# Designing a minibinder against TehB, one step at a time

The target was TehB, a putative S-adenosyl-L-methionine-dependent methyltransferase from bacteria.

Target sequence: MKPVDWDKRYKEGFYRQTKEAHPLLQQFWHKIPRGNVIDIAMGSGRNALFLSERGYSVCGLDRSSEALKIARQATVEKNRSIFLIRGDAGSLPFKTSSASGVIIFYFLLRDIMEEIIGLLKTGGVLVYETFLKRQNTIDQYRNPDFLLEDGELLSYFKNLELLFYEETILAIDGKQKATARFVGRKRC

Starting binder, 64 residues: MKLYIEFRIGSLIVEIEVEYDPEGKVLSVSISVYFESEEQFEKYKDELIKALEKLYEVVGLDND

Computed backbone of the complex, before any changes:
């Protein structure tokens, strides 16, 4: 029986708190004009930190105090500054035409789609990825209200200039994830 | 309703609380800045002001 390695467990805990940005953001971050970025449902801050490291001013919104504590710890560990905001996405506290970018990962609230467009400045970029309903044919059941229909993101954002769109199933760590992946730019 | 905002500028810790009435109008804004010494505050003061200006550009902190 191996003795417990507290130093290793402690270091593994730290590494798990500093996750990499999602692949879609890593691929398209440079399309976002310099300026302010709003991260809706920021979670642990992995994407917000990624953008902060690249010179963006980031406001990260999450309703969860626990998520904000994790994000705060990550900003201290990486010596970065992010505006960490506790609030509800159903009532976005942001000014219209204030953002060069809006990013949303694994979050869906259909009532705010028009408001999301309104947050963008002219030329601002939306990066959005979340689960499709077909995910429920792959692994454990998720509430369909939080899953996209095929083509649904294209429908909401049809008036944006399309920079990238994909509905795909990717194998990640032995699990398949069915997501819609959208990048669009607000026209003048 | 309350909005809580926090961020760091160097060694400065900044916390902001905003209260809204039921119609979404701002009732109050409270800003707390924590620092260890006057020298640290003076060192980061200009960066803090710039950060507050950037925050104001994005977040509804007044009644438009």
């Amino acid at each position: 029986m191996k003795p417990v390695d507290w130093d290793k467990r402690y270091k593994e805990g730290f590494y798990r708190q500093t996750k990499e940005a999602h692949p879609l953001l890593q691929q398209f971050w440079h399309k976002i004009p310099r300026g302010n970025v709003i991260d809706i449902a920021m979670g642990s801050g992995r994407n917000a930190l990624f953008l902060s490291e690249r010179g963006y001013s980031v406001c990260g919104l999450d309703r969860s105090s626990e998520a904000l504590k994790i994000a705060r710890q990550a900003t201290v560990e990486k010596n970065r500054s992010i505006f960490l905001i506790r609030g509800d996405a159903g009532s976005l506290p942001f000014k219209t035409s204030s953002a060069s970018g809006v990013i949303i990962f694994y979050f869906l609230l259909r009532d705010i789609m028009e408001e999301i467009i309104g947050l963008l400045k002219t030329g601002g970029v939306l990066v959005y990825e979340t689960f499709l309903k077909r995910q429920n044919t792959i692994d454990q059941y998720r509430n369909p209200d939080f899953l996209l229909e095929d083509g649904e993101l294209l429908s909401y954002f049809k008036n944006l200039e399309l920079l990238f769109y994909e509905e795909t199933i990717l194998a990640i760590d032995g699990k398949q994830k069915a997501t819609a992946r959208f990048v669009g730019r607000k026209r003048c | 309703m309350k909005l809580y905002i926090e961020f760091r500028i160097g060694s400065l810790i900044v916390e902001i609380e905003v209260e809204y009435d039921p119609e979404g109008k701002v009732l109050s804004v409270s800003i707390s800045v924590y620092f260890e010494s006057e020298e640290q505050f003076e060192k980061y003061k200009d960066e803090l002001i710039k950060a507050l200006e950037k925050l104001y550009e994005v977040v509804g902190l007044d009644n438009d």

Every structure and every effect described here was computed from models of the interface; nothing was measured in an experiment.

## The end of the helix and the first strand

The first step was V58L, near the end of the binder's helix. Predicted binding was weaker, so V58 stayed. In the starting design, V58 packed against the target's N36, I38, C59 and F94, while its backbone hydrogen-bonded with the backbone of the target's K95. L58 kept the backbone bond and the contacts with N36 and I38, but it exchanged C59 and F94 for S98. Both side chains are greasy, so the likelier problem was size and shape: leucine is larger than valine and seems to have settled less well among these residues.

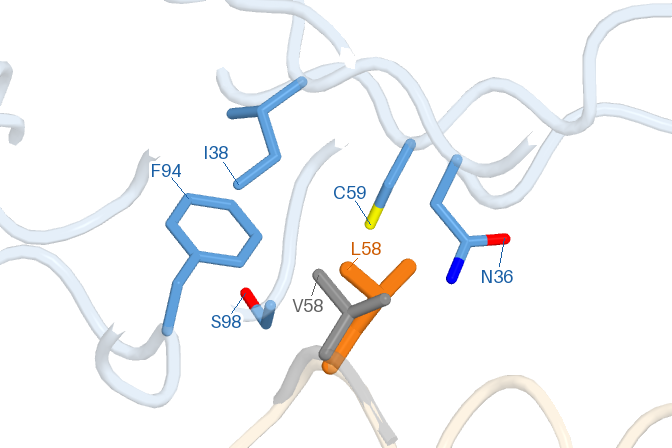
V58L in the binder, with the old side chain in gray, the new one in orange and the target's N36, I38, C59, F94 and S98 in blue. In every panel, a dashed line is a polar contact in that particular model; the text counts only contacts that most of the models share.

Next came F7I, in the binder's first strand. It made no real difference to predicted binding, and F7 was kept. F7 had packed on the target's F83, a contact between two aromatic rings. I7 still touched F83 and also reached S81 and I82, while the neighboring I5 of the binder picked up F83 as well. Perhaps these extra contacts made up for the lost ring; either way, a greasy side chain remained against F83.

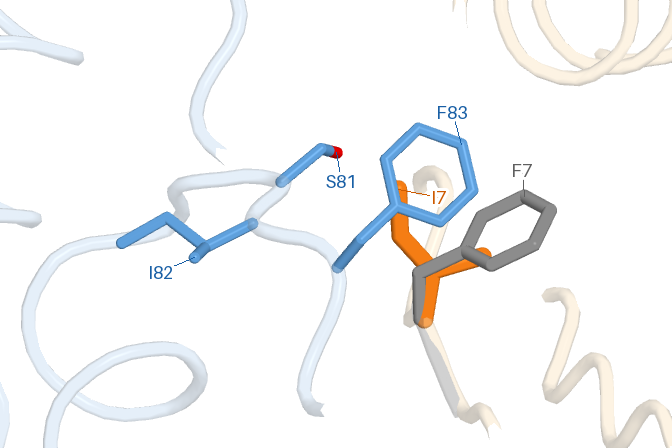
F7I in the binder, beside the target's S81, I82 and F83.

## The loop after the helix

The following step was G60K, in the loop just past the binder's helix. This mutation outperformed the current lead in silico and was carried forward. G60 had offered only its backbone, hydrogen-bonded with the backbone of the target's P93. K60 kept that bond and added a side chain that lay against P93, F94 and K95. The gain probably came from this added contact, since glycine has no side chain to contribute. Lysine's charge is a less obvious benefit, because the target's K95 is positive too.

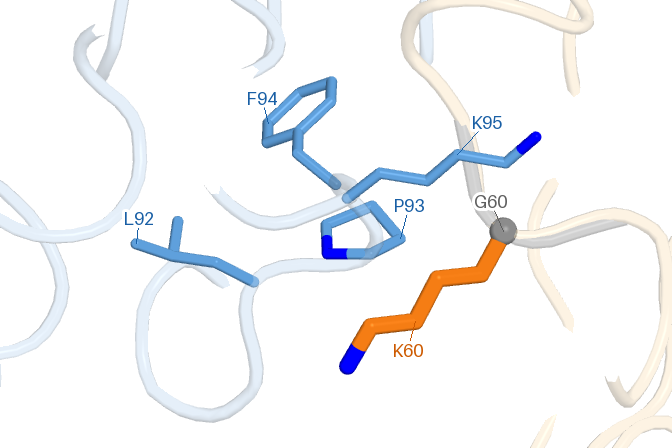
G60K in the binder, beside the target's L92, P93, F94 and K95.

## The first strand and the face of the helix

Three mutations then arrived together: E6D in the first strand, with A51K and K54I on the helix. The combination was computed to be favorable, and all three joined G60K in the current lead. At position 6, aspartate did what glutamate had done: it formed a salt bridge with the target's R72, packed on L84 and shared a backbone hydrogen bond with L84. K51 packed on the target's F83, as A51 had. I54 kept K54's contact with F83 and added one with S57. Swapping a charged side chain for a greasy one beside F83 may have helped, but the three changes were not separated, so none can claim the credit.

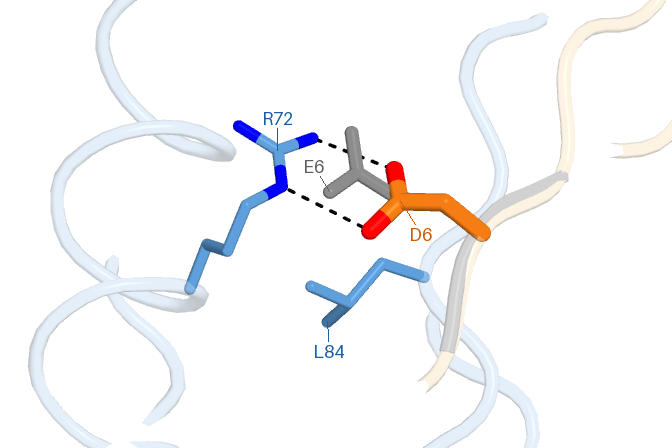
E6D in the binder, beside the target's R72 and L84.

The next step returned to position 51 with K51V. The variant underperformed the current lead in silico, and K51 stayed. V51 still packed on the target's F83, so that contact does not explain the drop. The binder's I54, next door on the helix, lost its contact with S57. Valine is also shorter than lysine and carries no charge, which may matter here, though the contacts don't settle it.

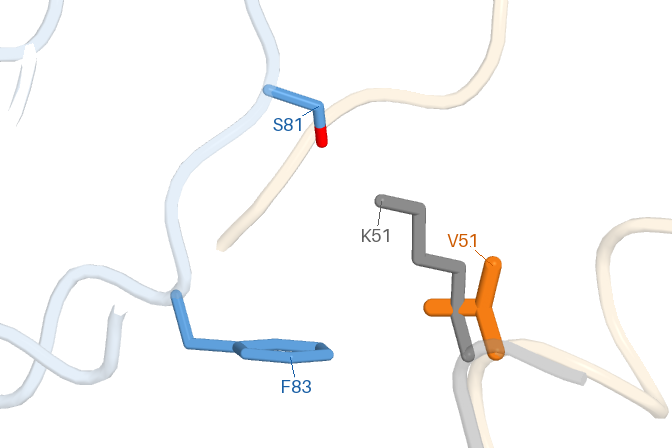
K51V in the binder, beside the target's S81 and F83.

V59I followed, in the loop right after the helix. Predicted binding was essentially unchanged, and V59 was retained. Both side chains packed on the target's F94. Isoleucine is only slightly larger than valine and just as greasy, so a similar result is plausible.

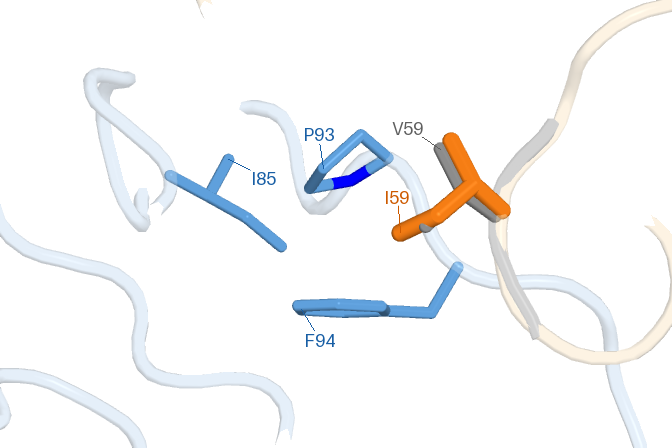
V59I in the binder, beside the target's I85, P93 and F94.

Then came I13V, in the binder's second strand. It left predicted binding about where it was, and I13 remained. Neither residue had a lasting contact with the target. With one greasy side chain replacing another away from the interface, there was little reason to expect a shift.

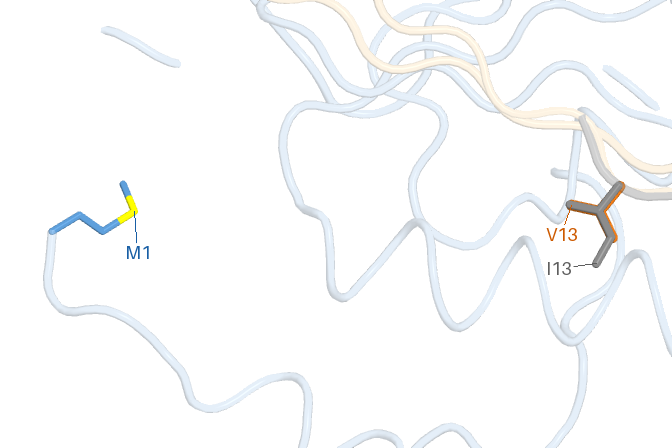
I13V in the binder, with the target's M1 drawn nearby.

Y56R, back on the helix, was the next mutation. It came out level with the current lead, which kept Y56. The contact here belonged to the binder's backbone, which hydrogen-bonded to the target's K95 with either residue in place. Arginine did bring a positive charge close to K95, also positive, and I54 again lost its contact with S57. Neither change carried a visible cost. That also makes the lost S57 contact a poor explanation, on its own, for the weaker result with K51V.

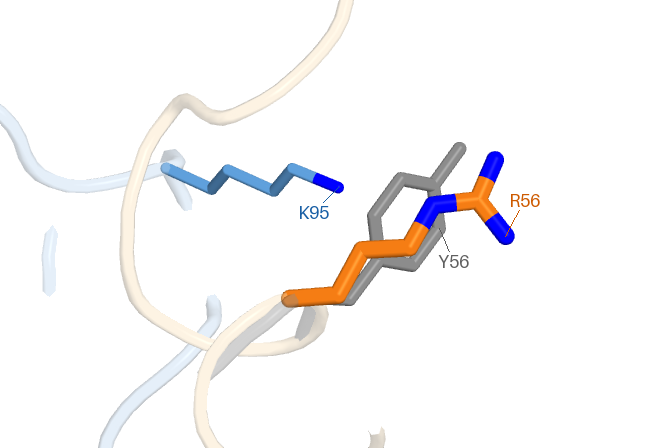
Y56R in the binder, beside the target's K95.

## The strand edge and the tail of the helix

The next step combined Y4N in the first strand, I13F in the second and Y34H in the third. Together they were computed to be neither favorable nor unfavorable, and none was adopted. Y4 had packed on the target's R86 while sharing a backbone hydrogen bond with it; N4 kept the bond but lost the packing. F13 made only slight contact with the target's R72. H34 gave up the contact that Y34 had made with M1. The side-chain contacts at 4 and 34 may therefore count for little, although a gain from one mutation could have hidden a loss from another.

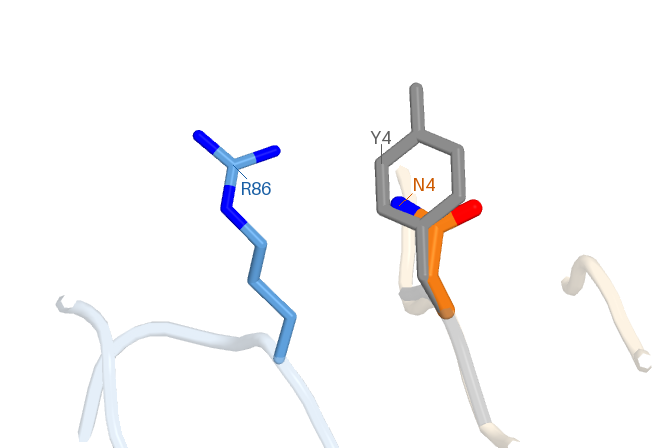
Y4N in the binder, beside the target's R86.

E57K, near the helix end, was tried alone. Predicted binding held steady, and E57 stayed in place. In the starting design E57 had hydrogen-bonded to the target's N36, but in the current lead it only grazed N36, K95 and S98. K57 touched K95 and S98 just as lightly. Reversing the charge next to the positive K95 might have been expected to hurt, but contacts this slight probably gave charge little influence.

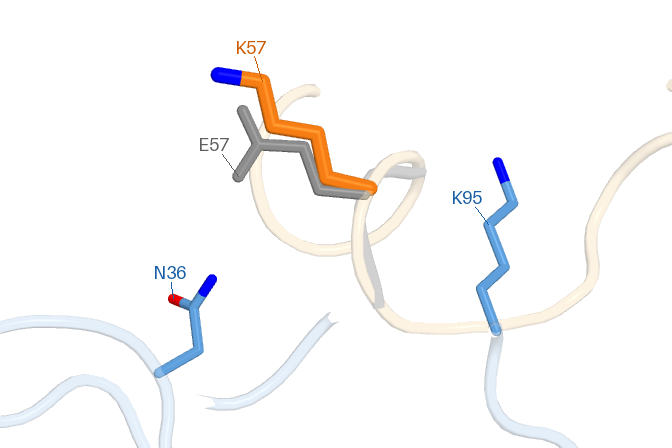
E57K in the binder, beside the target's N36 and K95.

Position 58 came up again with V58Y. Predicted binding was weaker than with the current lead, and V58 was kept. Y58 held on to the target's N36 and C59 and to the backbone bond with K95, but lost I38 and F94. Elsewhere, the binder's K51 gained hydrogen bonds to S81, while I54 lost S57. The new bonds did not rescue the design. Tyrosine's bulk and its polar hydroxyl both seem a poor match for a spot that valine had filled.

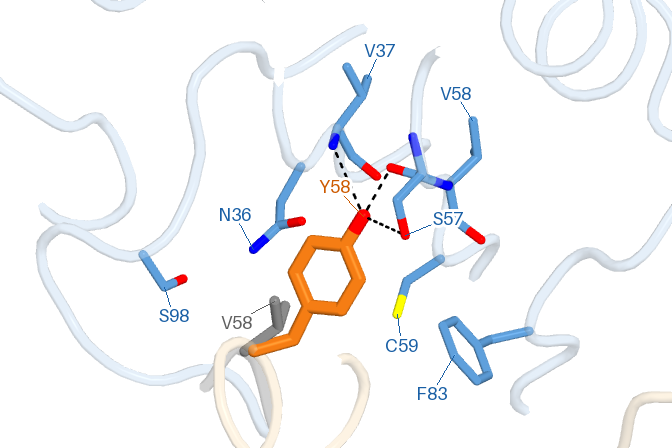
V58Y in the binder, with the target's N36, V37, S57, V58, C59, F83 and S98.

Another group of three followed: Y4L and R8K in the first strand, and K60P in the loop. It fell far below the current lead in silico, and all three were dropped. L4 preserved both the packing on the target's R86 and the backbone bond with it. K8 still packed on V76, but the backbone bond from position 8 to S81 was gone. P60 kept its contacts with F94 and K95, yet lost both the packing on P93 and the backbone bond with it. Proline has no backbone N–H to give to a hydrogen bond, which makes K60P a reasonable suspect, but the step did not isolate it.

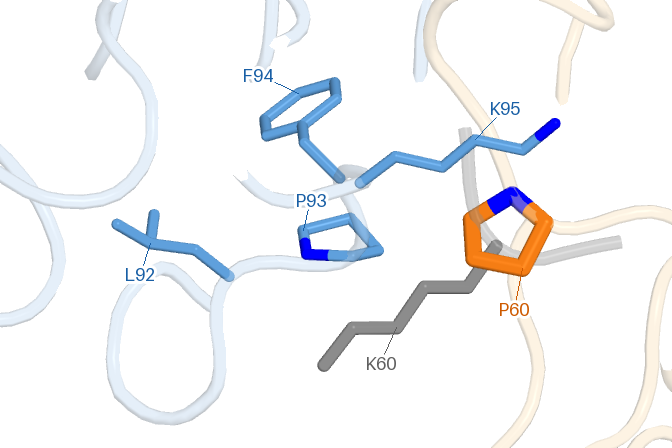
K60P in the binder, beside the target's L92, P93, F94 and K95.

## The core of the strand and the helix

I5M, in the first strand, was then combined with L55I and Y56G on the helix. Predicted binding was much weaker, and the current lead stood. Before the change, the binder's I5 packed on the target's I85, L55 packed on F83, and the backbone of Y56 bonded to K95. Afterwards the model could not place any of the three new residues with certainty, so there are no dependable contacts to compare. Glycine tends to loosen a helix, which may have contributed, but blame cannot be divided among the three.

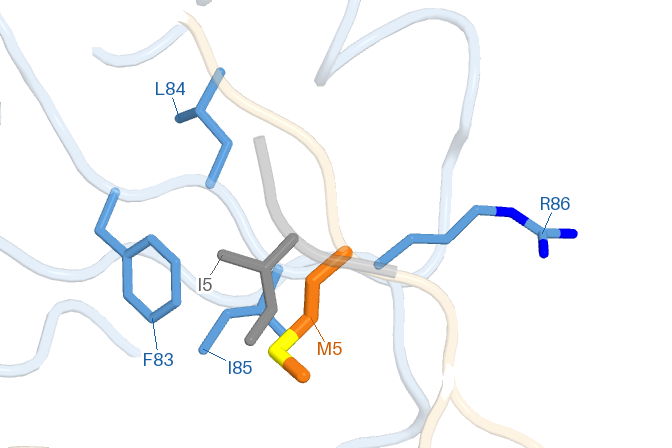
I5M in the binder, beside the target's F83, L84, I85 and R86.

V58F put another aromatic ring at position 58. It was computed to be unfavorable, and V58 stayed once more. F58 packed on the target's N36, I38 and C59 and kept the backbone bond with K95, but it traded F94 for F83. As with tyrosine, K51 gained hydrogen bonds to S81 and I54 lost S57. Phenylalanine lacks tyrosine's hydroxyl, so polarity alone cannot be the trouble; size is the simpler inference. Leucine, tyrosine and phenylalanine all lost the contact with F94.

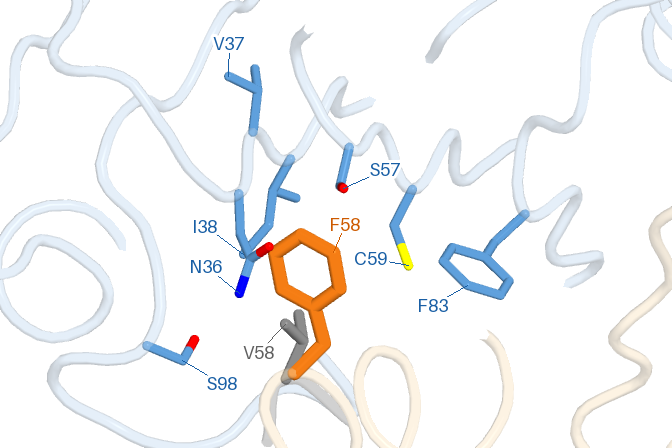
V58F in the binder, with the target's N36, V37, I38, S57, C59, F83 and S98.

E19V in the second strand, Y56L on the helix and K60V in the loop were tested as a set. The set matched the current lead in predicted binding, and the lead was left as it was. Position 19 had no lasting contact with the target before or after. L56 kept the backbone bond to K95, and V60 kept everything K60 had made with P93, F94 and K95. Valine can evidently cover this patch without a charge, though the combined result doesn't prove that each mutation was neutral.

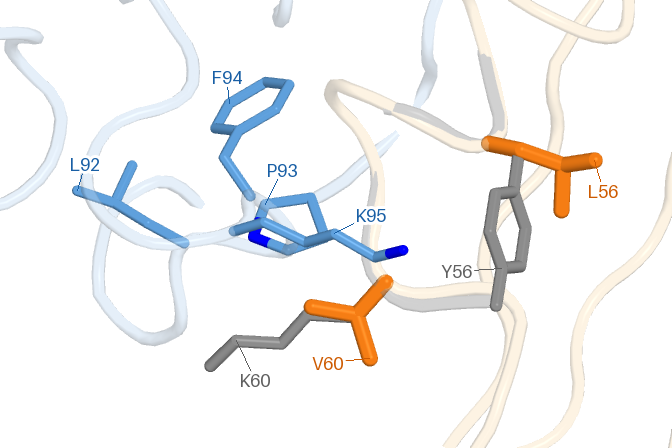
K60V and Y56L in the binder, beside the target's L92, P93, F94 and K95.

## The whole interface

The best design overall was the one carrying G60K, E6D, A51K and K54I, with predicted binding far stronger than the starting design's.

Final binder: MKLYIDFRIGSLIVEIEVEYDPEGKVLSVSISVYFESEEQFEKYKDELIKKLEILYEVVKLDND

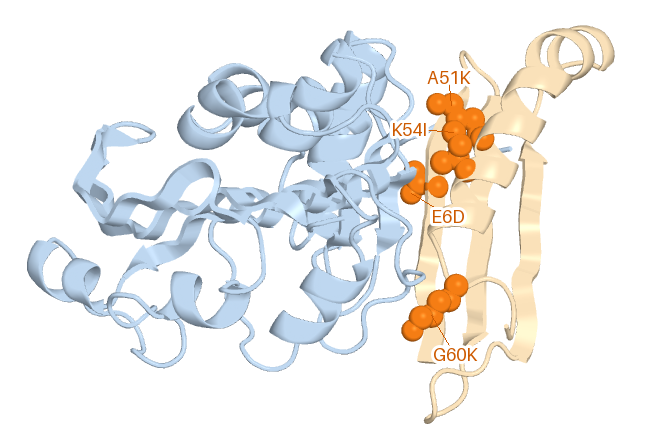
The whole final complex, with the target in pale blue, the binder in pale orange and the side chains that differ from the start as orange spheres.

## What this target wants from a binder

The predictions favor a binder that pairs its first strand with the target's L84 and R86 and lays its helix over F83. On that strand, position 6 wants an acid to meet the target's R72; glutamate and aspartate both made the salt bridge. Position 7 wants a greasy side chain against F83, and phenylalanine and isoleucine served about equally.

On the helix, position 58 is the most exacting site tested. It favors compact valine among N36, I38, C59 and F94, and larger leucine, tyrosine and phenylalanine are best avoided. Position 51 favors lysine over valine, for reasons the contacts leave open. Isoleucine at 54 suits F83 and S57, but its benefit was never separated from its partners'.

In the loop, position 60 favors a side chain that covers P93, F94 and K95 while keeping the backbone bond with P93. Lysine did this, and valine appeared able to. Position 59 accepts valine or isoleucine against F94.

Position 56 works mainly through its backbone and tolerated arginine, and leucine as part of a set. Glycine there and proline at 60 are sensible things to avoid, with the caveat that each was seen only in a failing group. Changes at 13, away from the contact surface, offered little to gain.